Side-chain substitutions in a minibinder against a nematode globin domain

The starting design is a 65-residue minibinder with three helices, modelled against a globin domain-containing protein from Rhabditida. All structures and binding changes described here come from computation rather than measurement.

Target sequence: MVVNTDLLKKHASQYKMGRDTAAEYHKQLFTLHPDLAEPYGAEDIDPDSLVRSQKFMMYGSSELQYFFRLPTVFGDDRQWRSALGSFKEHYDDVGFPLEKFNKVTDAFLAAMAKNAGGVTPEQKKGWEELLSKAYADMKSWGWY

Starting design: MFELSDEEFDRLYDKAKEIIKFLSKYFTSEEITDFLFEIAEKLSDPEAKYVIPLLLFVNAALANQ

Modelled complex:
């Protein structure tokens, strides 16, 4: 698998992180996959209201930055496993089922499309391949 | 553990900004991010699990200004 990590690192650096954008990933996630709101205690919350949530400002910033870290460590097996391990620890604390990690990519790309200057086909393919590798590796390690 | 009053959150946010602005005199935003992730991996203290994400958020937000 060939992933253009320099393209993905640059794309991640374009995300306009702020109080009004930090929750966008979870807004998209719960809109596209309403069943994934339950682990966050948000199954009865309008996704459009998350921008005003202290909780999702914090979760959103953290989870987006875990995604952004992945292309920076891809190619170093020890750092790759360590970065995914930290991501998994966060999900365990939330109660997010790791076997559902294959469901996050469309929500992540929607957040990037809105707040990182759009998503080109090459960027989309790169993120999809990277996150699919992450999902497969976590399975091969027995984490889910 | 993310259930702070608005006043408590604003105080922590302002302190986090002071810390990040100080570190930014000596380190890039990317170096600060790497450092904060390294700390988060080594700490399991509940307060660190709240404070480190706040510092990460503030660092990312200030980098956009």
């Amino acid at each position: 698998m060939v992933v253009n990590t320099d393209l993905l690192k640059k794309h991640a650096s374009q995300y306009k992180m702020g109080r009004d954008t930090a929750a966008e990933y979870h807004k998209q996630l719960f809109t596209l996959h309403p069943d994934l709101a339950e682990p966050y205690g948000a199954e009865d919350i309008d996704p459009d209201s998350l921008v005003r949530s202290q909780k999702f400002m914090m979760y959103g910033s953290s989870e987006l930055q875990y995604f952004f870290r992945l292309p920076t460590v891809f190619g170093d097996d020890r750092q790759w496993r360590s970065a995914l391990g930290s991501f998994k620890e966060h999900y365990d604390d939330v109660g997010f089922p790791l076997e559902k990690f294959n469901k996050v990519t469309d929500a992540f790309l929607a957040a990037m499309a809105k707040n990182a200057g759009g998503v080109t086909p090459e960027q989309k393919k790169g993120w999809e391949e990277l996150l699919s590798k992450a999902y497969a590796d976590m399975k091969s390690w027995g984490w889910y | 553990m993310f259930e702070l009053s608005d006043e408590e959150f604003d105080r922590l946010y302002d302190k986090a900004k002071e810390i990040i602005k100080f570190l930014s005199k000596y380190f890039t935003s990317e170096e600060i991010t790497d450092f904060l992730f390294e700390i988060a991996e080594k700490l399991s203290d509940p307060e660190a699990k709240y404070v480190i994400p706040l510092l990460l958020f503030v660092n990312a937000a200030l980098a956009n200004q």

The binder's third helix lies along the target, with Phe57 against the target's Met17, Gly18, Arg19, Ala22, Met57 and Ser61. From the second helix, Phe37 rests on the target's Gln65, Tyr66 and Arg69, while Glu41 pairs with Arg69 and hydrogen-bonds to Ser86. From the first helix, Phe9 meets the target's Gln54 and Met57. Substituted residues always belong to the binder, and each design is compared with the best so far, called the baseline.

The first design changes Phe2 to Tyr and Leu4 to Met in the N-terminal loop, where Phe2 packs on target Met58 and Leu4 grazes Gln54. Once these substitutions are made, the predicted interaction is greatly strengthened, and both enter the baseline. Tyr2 has no persistent contact, Met4 still only grazes Gln54, and the binder's Tyr50 now packs on Met58. The loop may have made room for Tyr50, but these contacts hardly explain so large a gain.

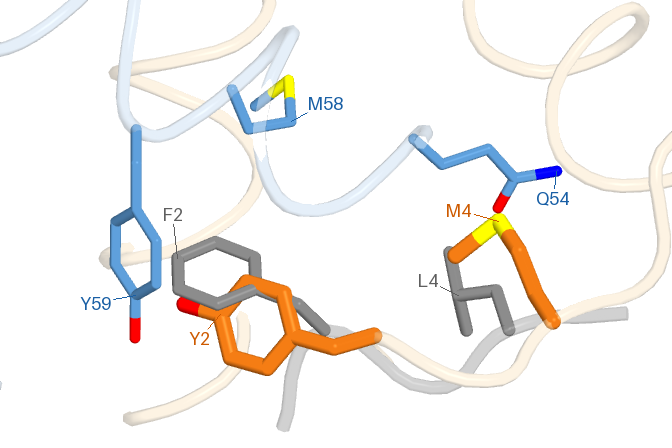
Phe2 to Tyr and Leu4 to Met near target Gln54, Met58 and Tyr59, with old side chains in gray, new ones in orange and target residues in blue. In every panel, a dashed line is a polar contact in that particular model; a bond that most other predictions lack is treated as absent in the text.

The next design combines Glu41 to Leu with Tyr50 to Arg, replacing the partner of target Arg69 and Ser86 and a third-helix ring that covers Met58. The modelled complex suggests that the pair loosens binding. Leu41 merely packs on Ser86 and Arg50 finds no steady partner, although the binder's Leu56 gains packing on Gln65. Losing the salt bridge, the cover on Met58 or both probably accounts for the decline.

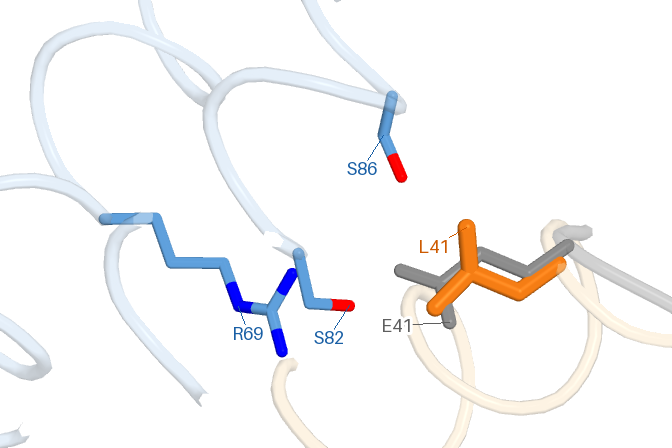
Glu41 to Leu beside target Arg69, Ser82 and Ser86.

Phe37 to Tyr and Phe57 to Gln alter the ring on target Gln65, Tyr66 and Arg69 and the ring in the site around Met17 and Ala22. This variant is predicted to be far less able to bind. Tyr37 hydrogen-bonds to Gln65 but leaves Tyr66, and Gln57 retains only Met17. The binder's Leu56 and Asn64 also lose contacts. A polar amide is probably a poor replacement for a broad hydrophobic ring, though Tyr37 may share the cost.

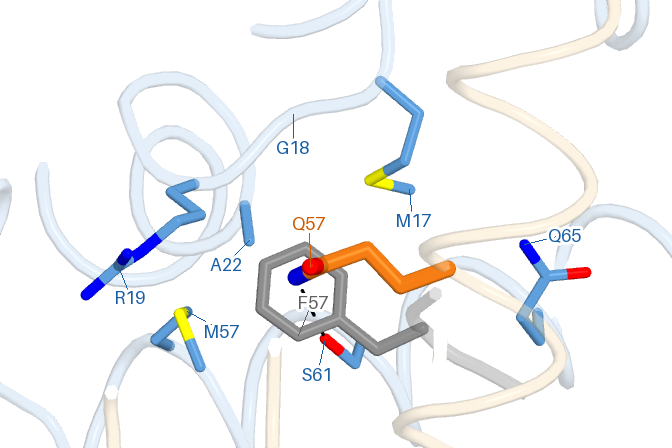
Phe57 to Gln among target Met17, Gly18, Arg19, Ala22, Met57, Ser61 and Gln65.

Glu41 to Asp, made alone, shortens the acid that reaches target Arg69 and Ser86 by one methylene. With this substitution, the computed interaction is weakened. Asp41 keeps both the salt bridge and the hydrogen bond, so the contacts do not explain the result. The longer glutamate may reach these partners with better geometry, and it also suits a helix better.

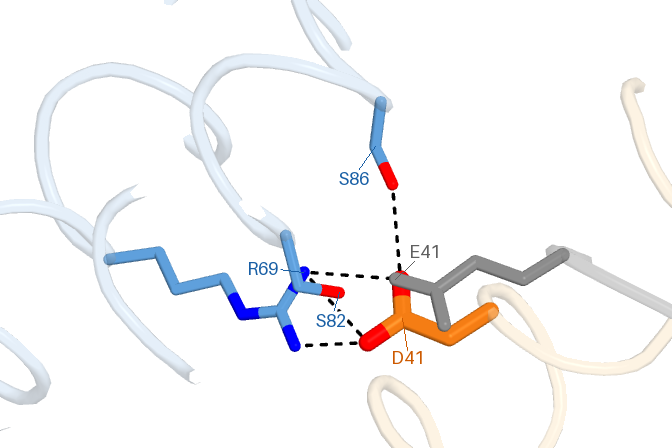
Glu41 to Asp beside target Arg69, Ser82 and Ser86.

Asp10 to Pro replaces a first-helix acid paired with target Arg19, and Phe57 to Met replaces the ring beside that same arginine. The model suggests much looser binding. Pro10 has no stable contact, while the new methionine keeps most of the ring's neighbours but loses target Met57. The binder's Pro53 gains contacts with Met58 and Ser61, and Leu56 trades its hydrogen bond to Gln65 for packing. Proline removes a charge and may distort the helix, so the loss cannot be assigned to methionine alone.

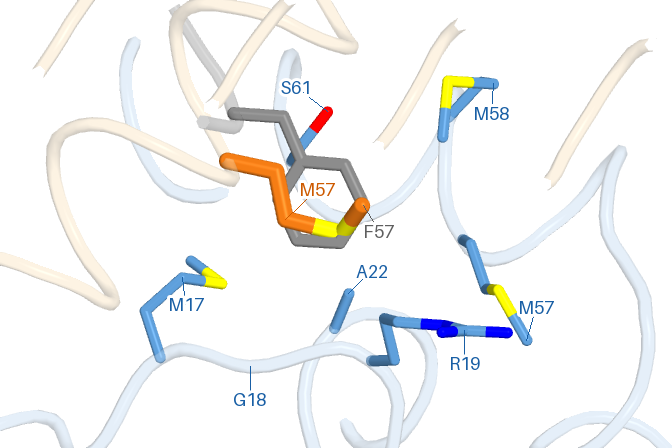
Phe57 to Met among target Met17, Gly18, Arg19, Ala22, Met57, Met58 and Ser61.

Another design pairs Phe37 to Lys with Phe57 to Trp, changing the residues that lie on target Tyr66 and Ala22, respectively. It is expected to be far less able to bind, and the model cannot place it reliably on the target. Lysine lacks a flat packing face and would bring positive charge near Arg69, while tryptophan may be too large for its site.

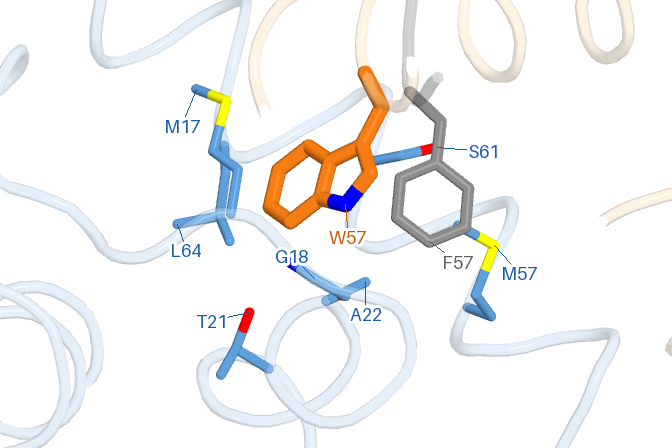
Phe57 to Trp among target Met17, Gly18, Thr21, Ala22, Met57, Ser61 and Leu64.

Phe37 to Val shrinks the side chain on target Gln65, Tyr66 and Arg69, and Asn64 to Gln lengthens a third-helix amide that bonds to the backbone of target Tyr15 and packs on Lys16. Together they severely undermine the predicted interaction, leaving the binding orientation uncertain. Valine probably cannot span the surface that the ring covers, and glutamine may overshoot its backbone partner.

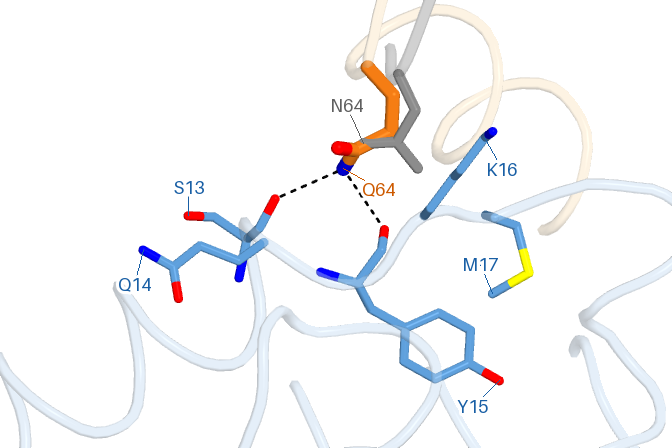
Asn64 to Gln beside target Ser13, Gln14, Tyr15, Lys16 and Met17.

Tyr13 to Asp and Phe57 to Ala remove two rings that pack on target Arg19, one from the first helix and one from the third. Modelling points to much looser binding and yields no dependable complex. Although aspartate could in principle pair with arginine, both replacements give up packing surface, and alanine would probably leave the site around Ala22 largely empty.

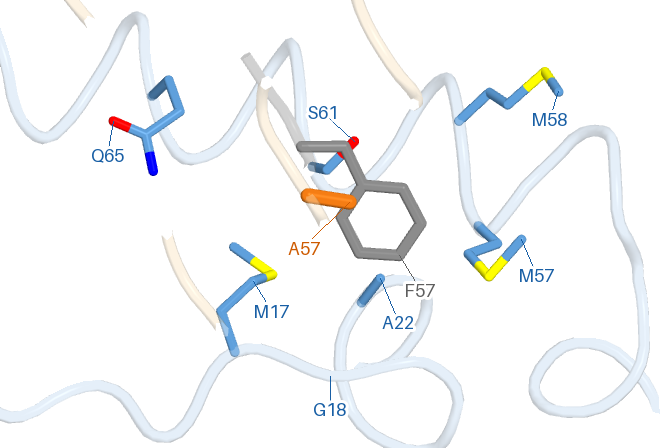
Phe57 to Ala among target Met17, Gly18, Ala22, Met57, Met58, Ser61 and Gln65.

Phe9 to His and Tyr50 to Phe change two residues on target Met58. In the baseline, Phe9 also packs on the target's Arg19, Gln54 and Met57. The variant is predicted to be far less able to bind, and its position on the target is unresolved. The smaller, more polar histidine may suit the methionines poorly, although loss of the tyrosine hydroxyl could also matter.

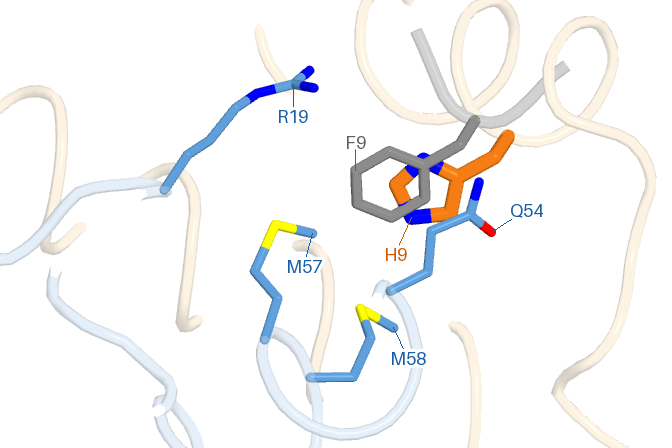
Phe9 to His beside target Arg19, Gln54, Met57 and Met58.

Ala61 to Val enlarges a third-helix residue that only brushes target Met17 and Gly18. Once it is made, the predicted interaction is strengthened, and Val61 joins the baseline. Valine packs on both residues. Glycine has no side chain to shield the target's backbone, so the two added methyl groups probably fill a shallow gap over this loop.

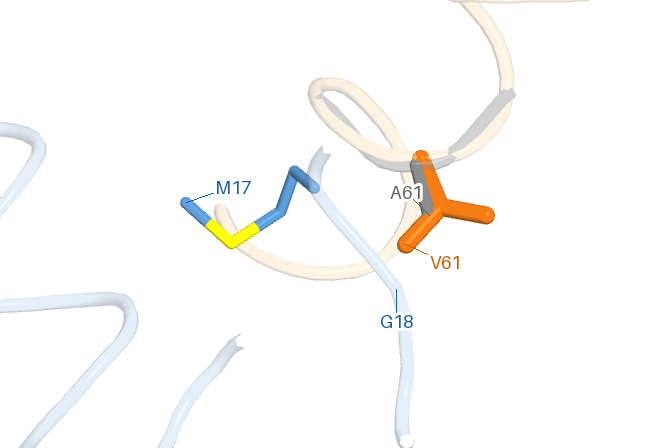
Ala61 to Val against target Met17 and Gly18.

Phe9 to His is then combined with Val61 to Met, altering the ring on the target's Met57 and Met58 and the new contact with Met17 and Gly18. The modelled complex suggests far looser binding. Met61 keeps valine's partners, whereas His9 hydrogen-bonds to Gln54 but leaves Arg19 and Met57. The binder's Tyr2 gains Met58, but Met4, Asp10 and Tyr50 lose their contacts with Gln54, Arg19 and Met58, respectively. Both histidine designs fare badly, which implicates position 9 without isolating it.

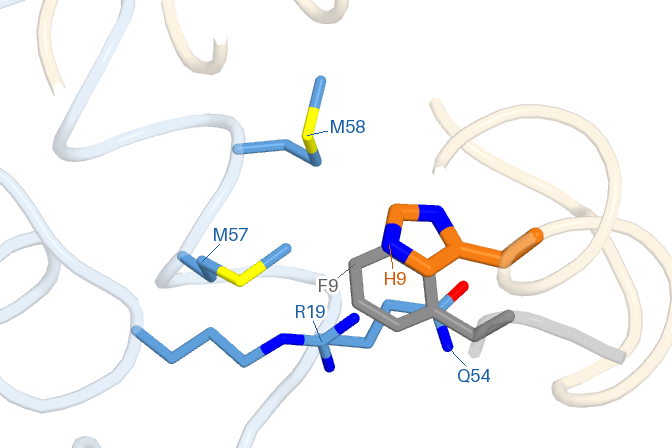
Phe9 to His near target Arg19, Gln54, Met57 and Met58.

Met4 to Leu restores the original loop residue, and Leu56 to Ile moves a side-chain branch closer to the third helix. The outgoing residues hydrogen-bond through their backbones to target Gln54 and Gln65, respectively. This variant is expected to be much less able to bind. Leu4 keeps its bond, but Ile56 only packs on Gln65. The binder's Tyr50 gains a bond to Gln54 as Asp6 loses one, and Phe9 leaves Arg19. These scattered changes suggest a small shift of the whole binder, which either substitution could cause.

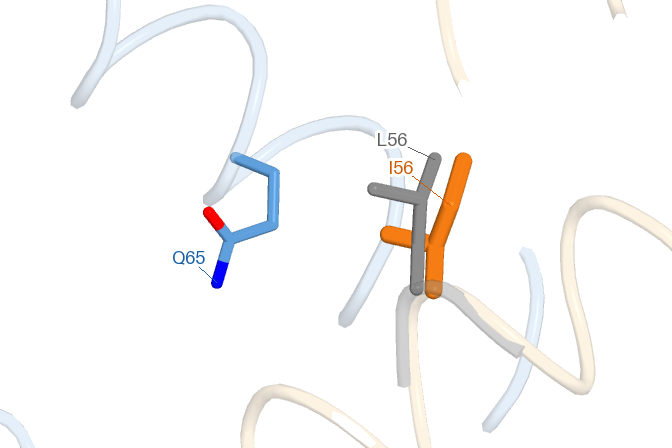
Leu56 to Ile beside target Gln65.

Glu3 to Arg and Asp10 to Arg reverse two charges, one on a loop residue with no lasting target contact and one on the partner of target Arg19. The predicted interaction is severely undermined, and no trustworthy arrangement emerges. Arg10 would face another positive charge, making repulsion a plausible cause.

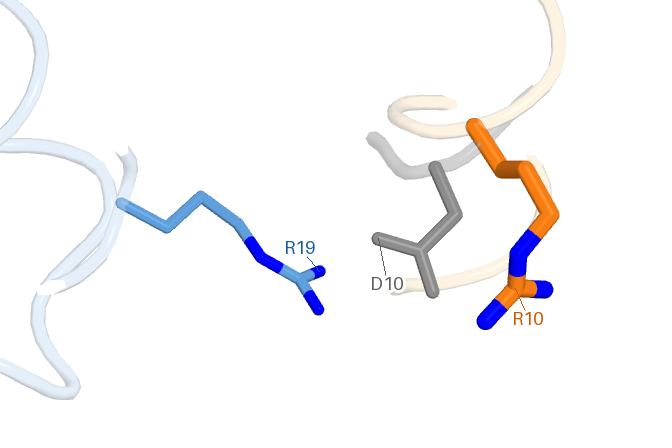
Asp10 to Arg beside target Arg19.

Asp10 to Pro and Val61 to Trp replace the residues that meet target Arg19 and the adjacent Met17 and Gly18. The model suggests much looser binding and does not settle on a complex. Proline again removes the acid and may disturb the helix, while tryptophan may overfill the space that valine occupies.

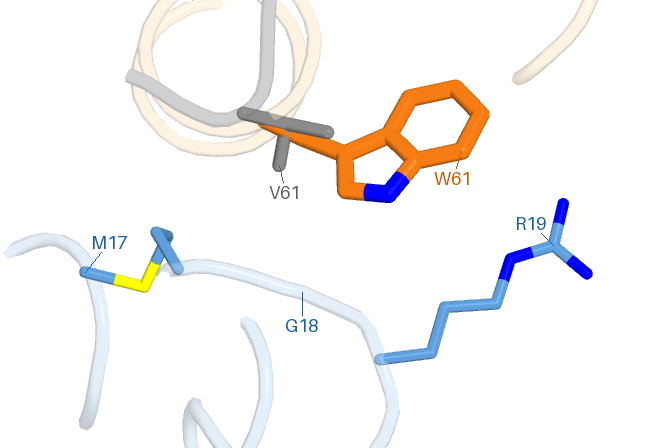
Val61 to Trp beside target Met17, Gly18 and Arg19.

Pro53 to Asp and Leu56 to Phe lie in the third helix, where Pro53 lightly touches target Met58 and Ser62 and the Leu56 backbone bonds to Gln65. The variant is predicted to be less able to bind. Asp53 remains marginal, while Phe56 keeps the bond and adds packing on Gln65. However, the binder's Phe37 loses Gln65 and Glu41 loses its bond to Ser86, so the new ring may gain its contact at the second helix's expense.

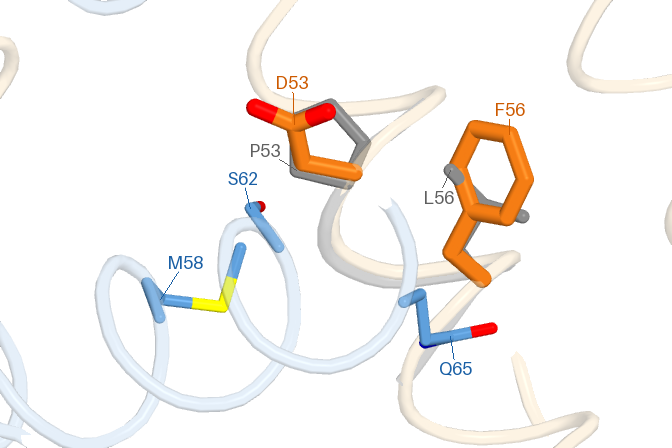
Leu56 to Phe and Pro53 to Asp near target Met58, Ser62 and Gln65.

Asp6 to Gln changes a first-helix residue that hydrogen-bonds to target Gln54, and Phe57 to Gln again replaces the ring over Met17 and Ala22. With both in place, the computed interaction is greatly weakened and the binder's placement is uncertain. The result agrees with a need for phenylalanine at position 57, although a contribution from Gln6 cannot be excluded.

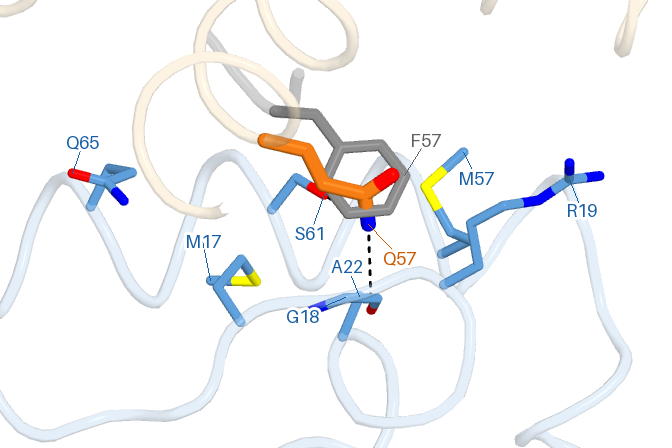
Phe57 to Gln within the site formed by target Met17, Gly18, Arg19, Ala22, Met57, Ser61 and Gln65.

Glu41 to Arg and Asn64 to Lys put positive charges in place of the acid on target Arg69 and Ser86 and the amide on Tyr15 and Lys16. The modelled complex suggests looser binding. Arg41 only skims Ser82 and Ser86, and Lys64 bonds to the backbone of Ser13 instead. Each new charge replaces the neighbour of a basic target residue, and repulsion may push it away.

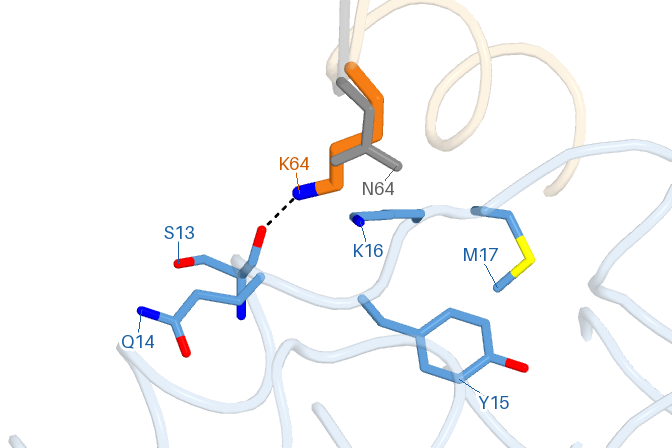
Asn64 to Lys beside target Ser13, Gln14, Tyr15, Lys16 and Met17.

Ala40 to His changes a second-helix residue with no steady target contact, and Pro53 to Lys replaces the proline that skims target Met58 and Ser62. This variant is predicted to be better able to bind, and both substitutions are kept. Lys53 packs on the target's Ser62 and Tyr66 and hydrogen-bonds to His90, while His40 just touches Tyr66. The binder's Met1 loses Tyr59 and Phe9 loses Met57. The reach of lysine is the likelier source of the gain, but neither substitution is tested alone.

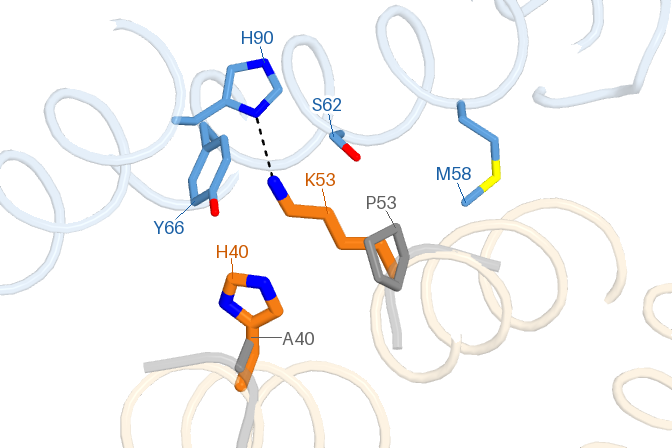
Pro53 to Lys and Ala40 to His near target Met58, Ser62, Tyr66 and His90.

This design is the best overall, carrying Tyr2, Met4, His40, Lys53 and Val61. Its interface is modelled with confidence, and it is predicted to bind far better than the starting design.

Final design: MYEMSDEEFDRLYDKAKEIIKFLSKYFTSEEITDFLFEIHEKLSDPEAKYVIKLLLFVNAVLANQ

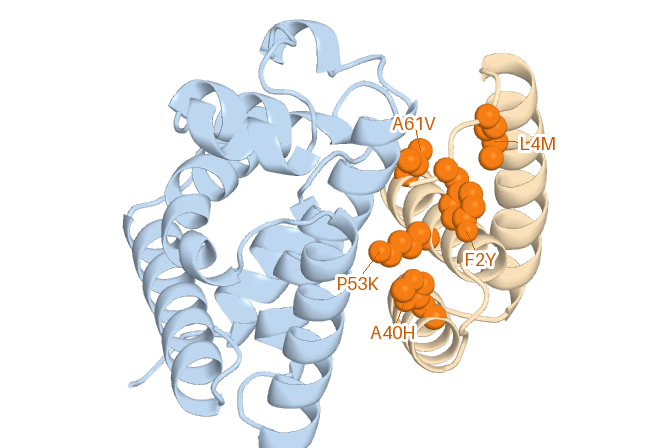
The final complex, with the target in pale blue, the binder in pale orange and side chains that differ from the start as orange spheres.

For this target, the predictions favor an aromatic framework. Binder Phe57 fills the site bounded by the target's Met17 loop, Ala22, Met57 and Ser61. Phe9 and Tyr50 cover target Met58, and Phe37 lies across Gln65, Tyr66 and Arg69. Every design replacing one of these rings is predicted to bind less well, though always with a second substitution present. Around them, the predictions favor acids facing the target's arginines, with Asp10 at Arg19 and glutamate rather than aspartate at position 41 for Arg69. They also favor a compact hydrophobic valine at position 61 and, less certainly, a long hydrogen-bond donor at position 53 that reaches target His90. Met4, Leu56 and Asn64, whose hydrogen bonds involve backbone atoms, appear worth keeping. The changes to avoid are positive charges opposite the arginines, proline at position 10, polar or differently sized replacements for the phenylalanines, and probably long or bulky side chains over target Gly18.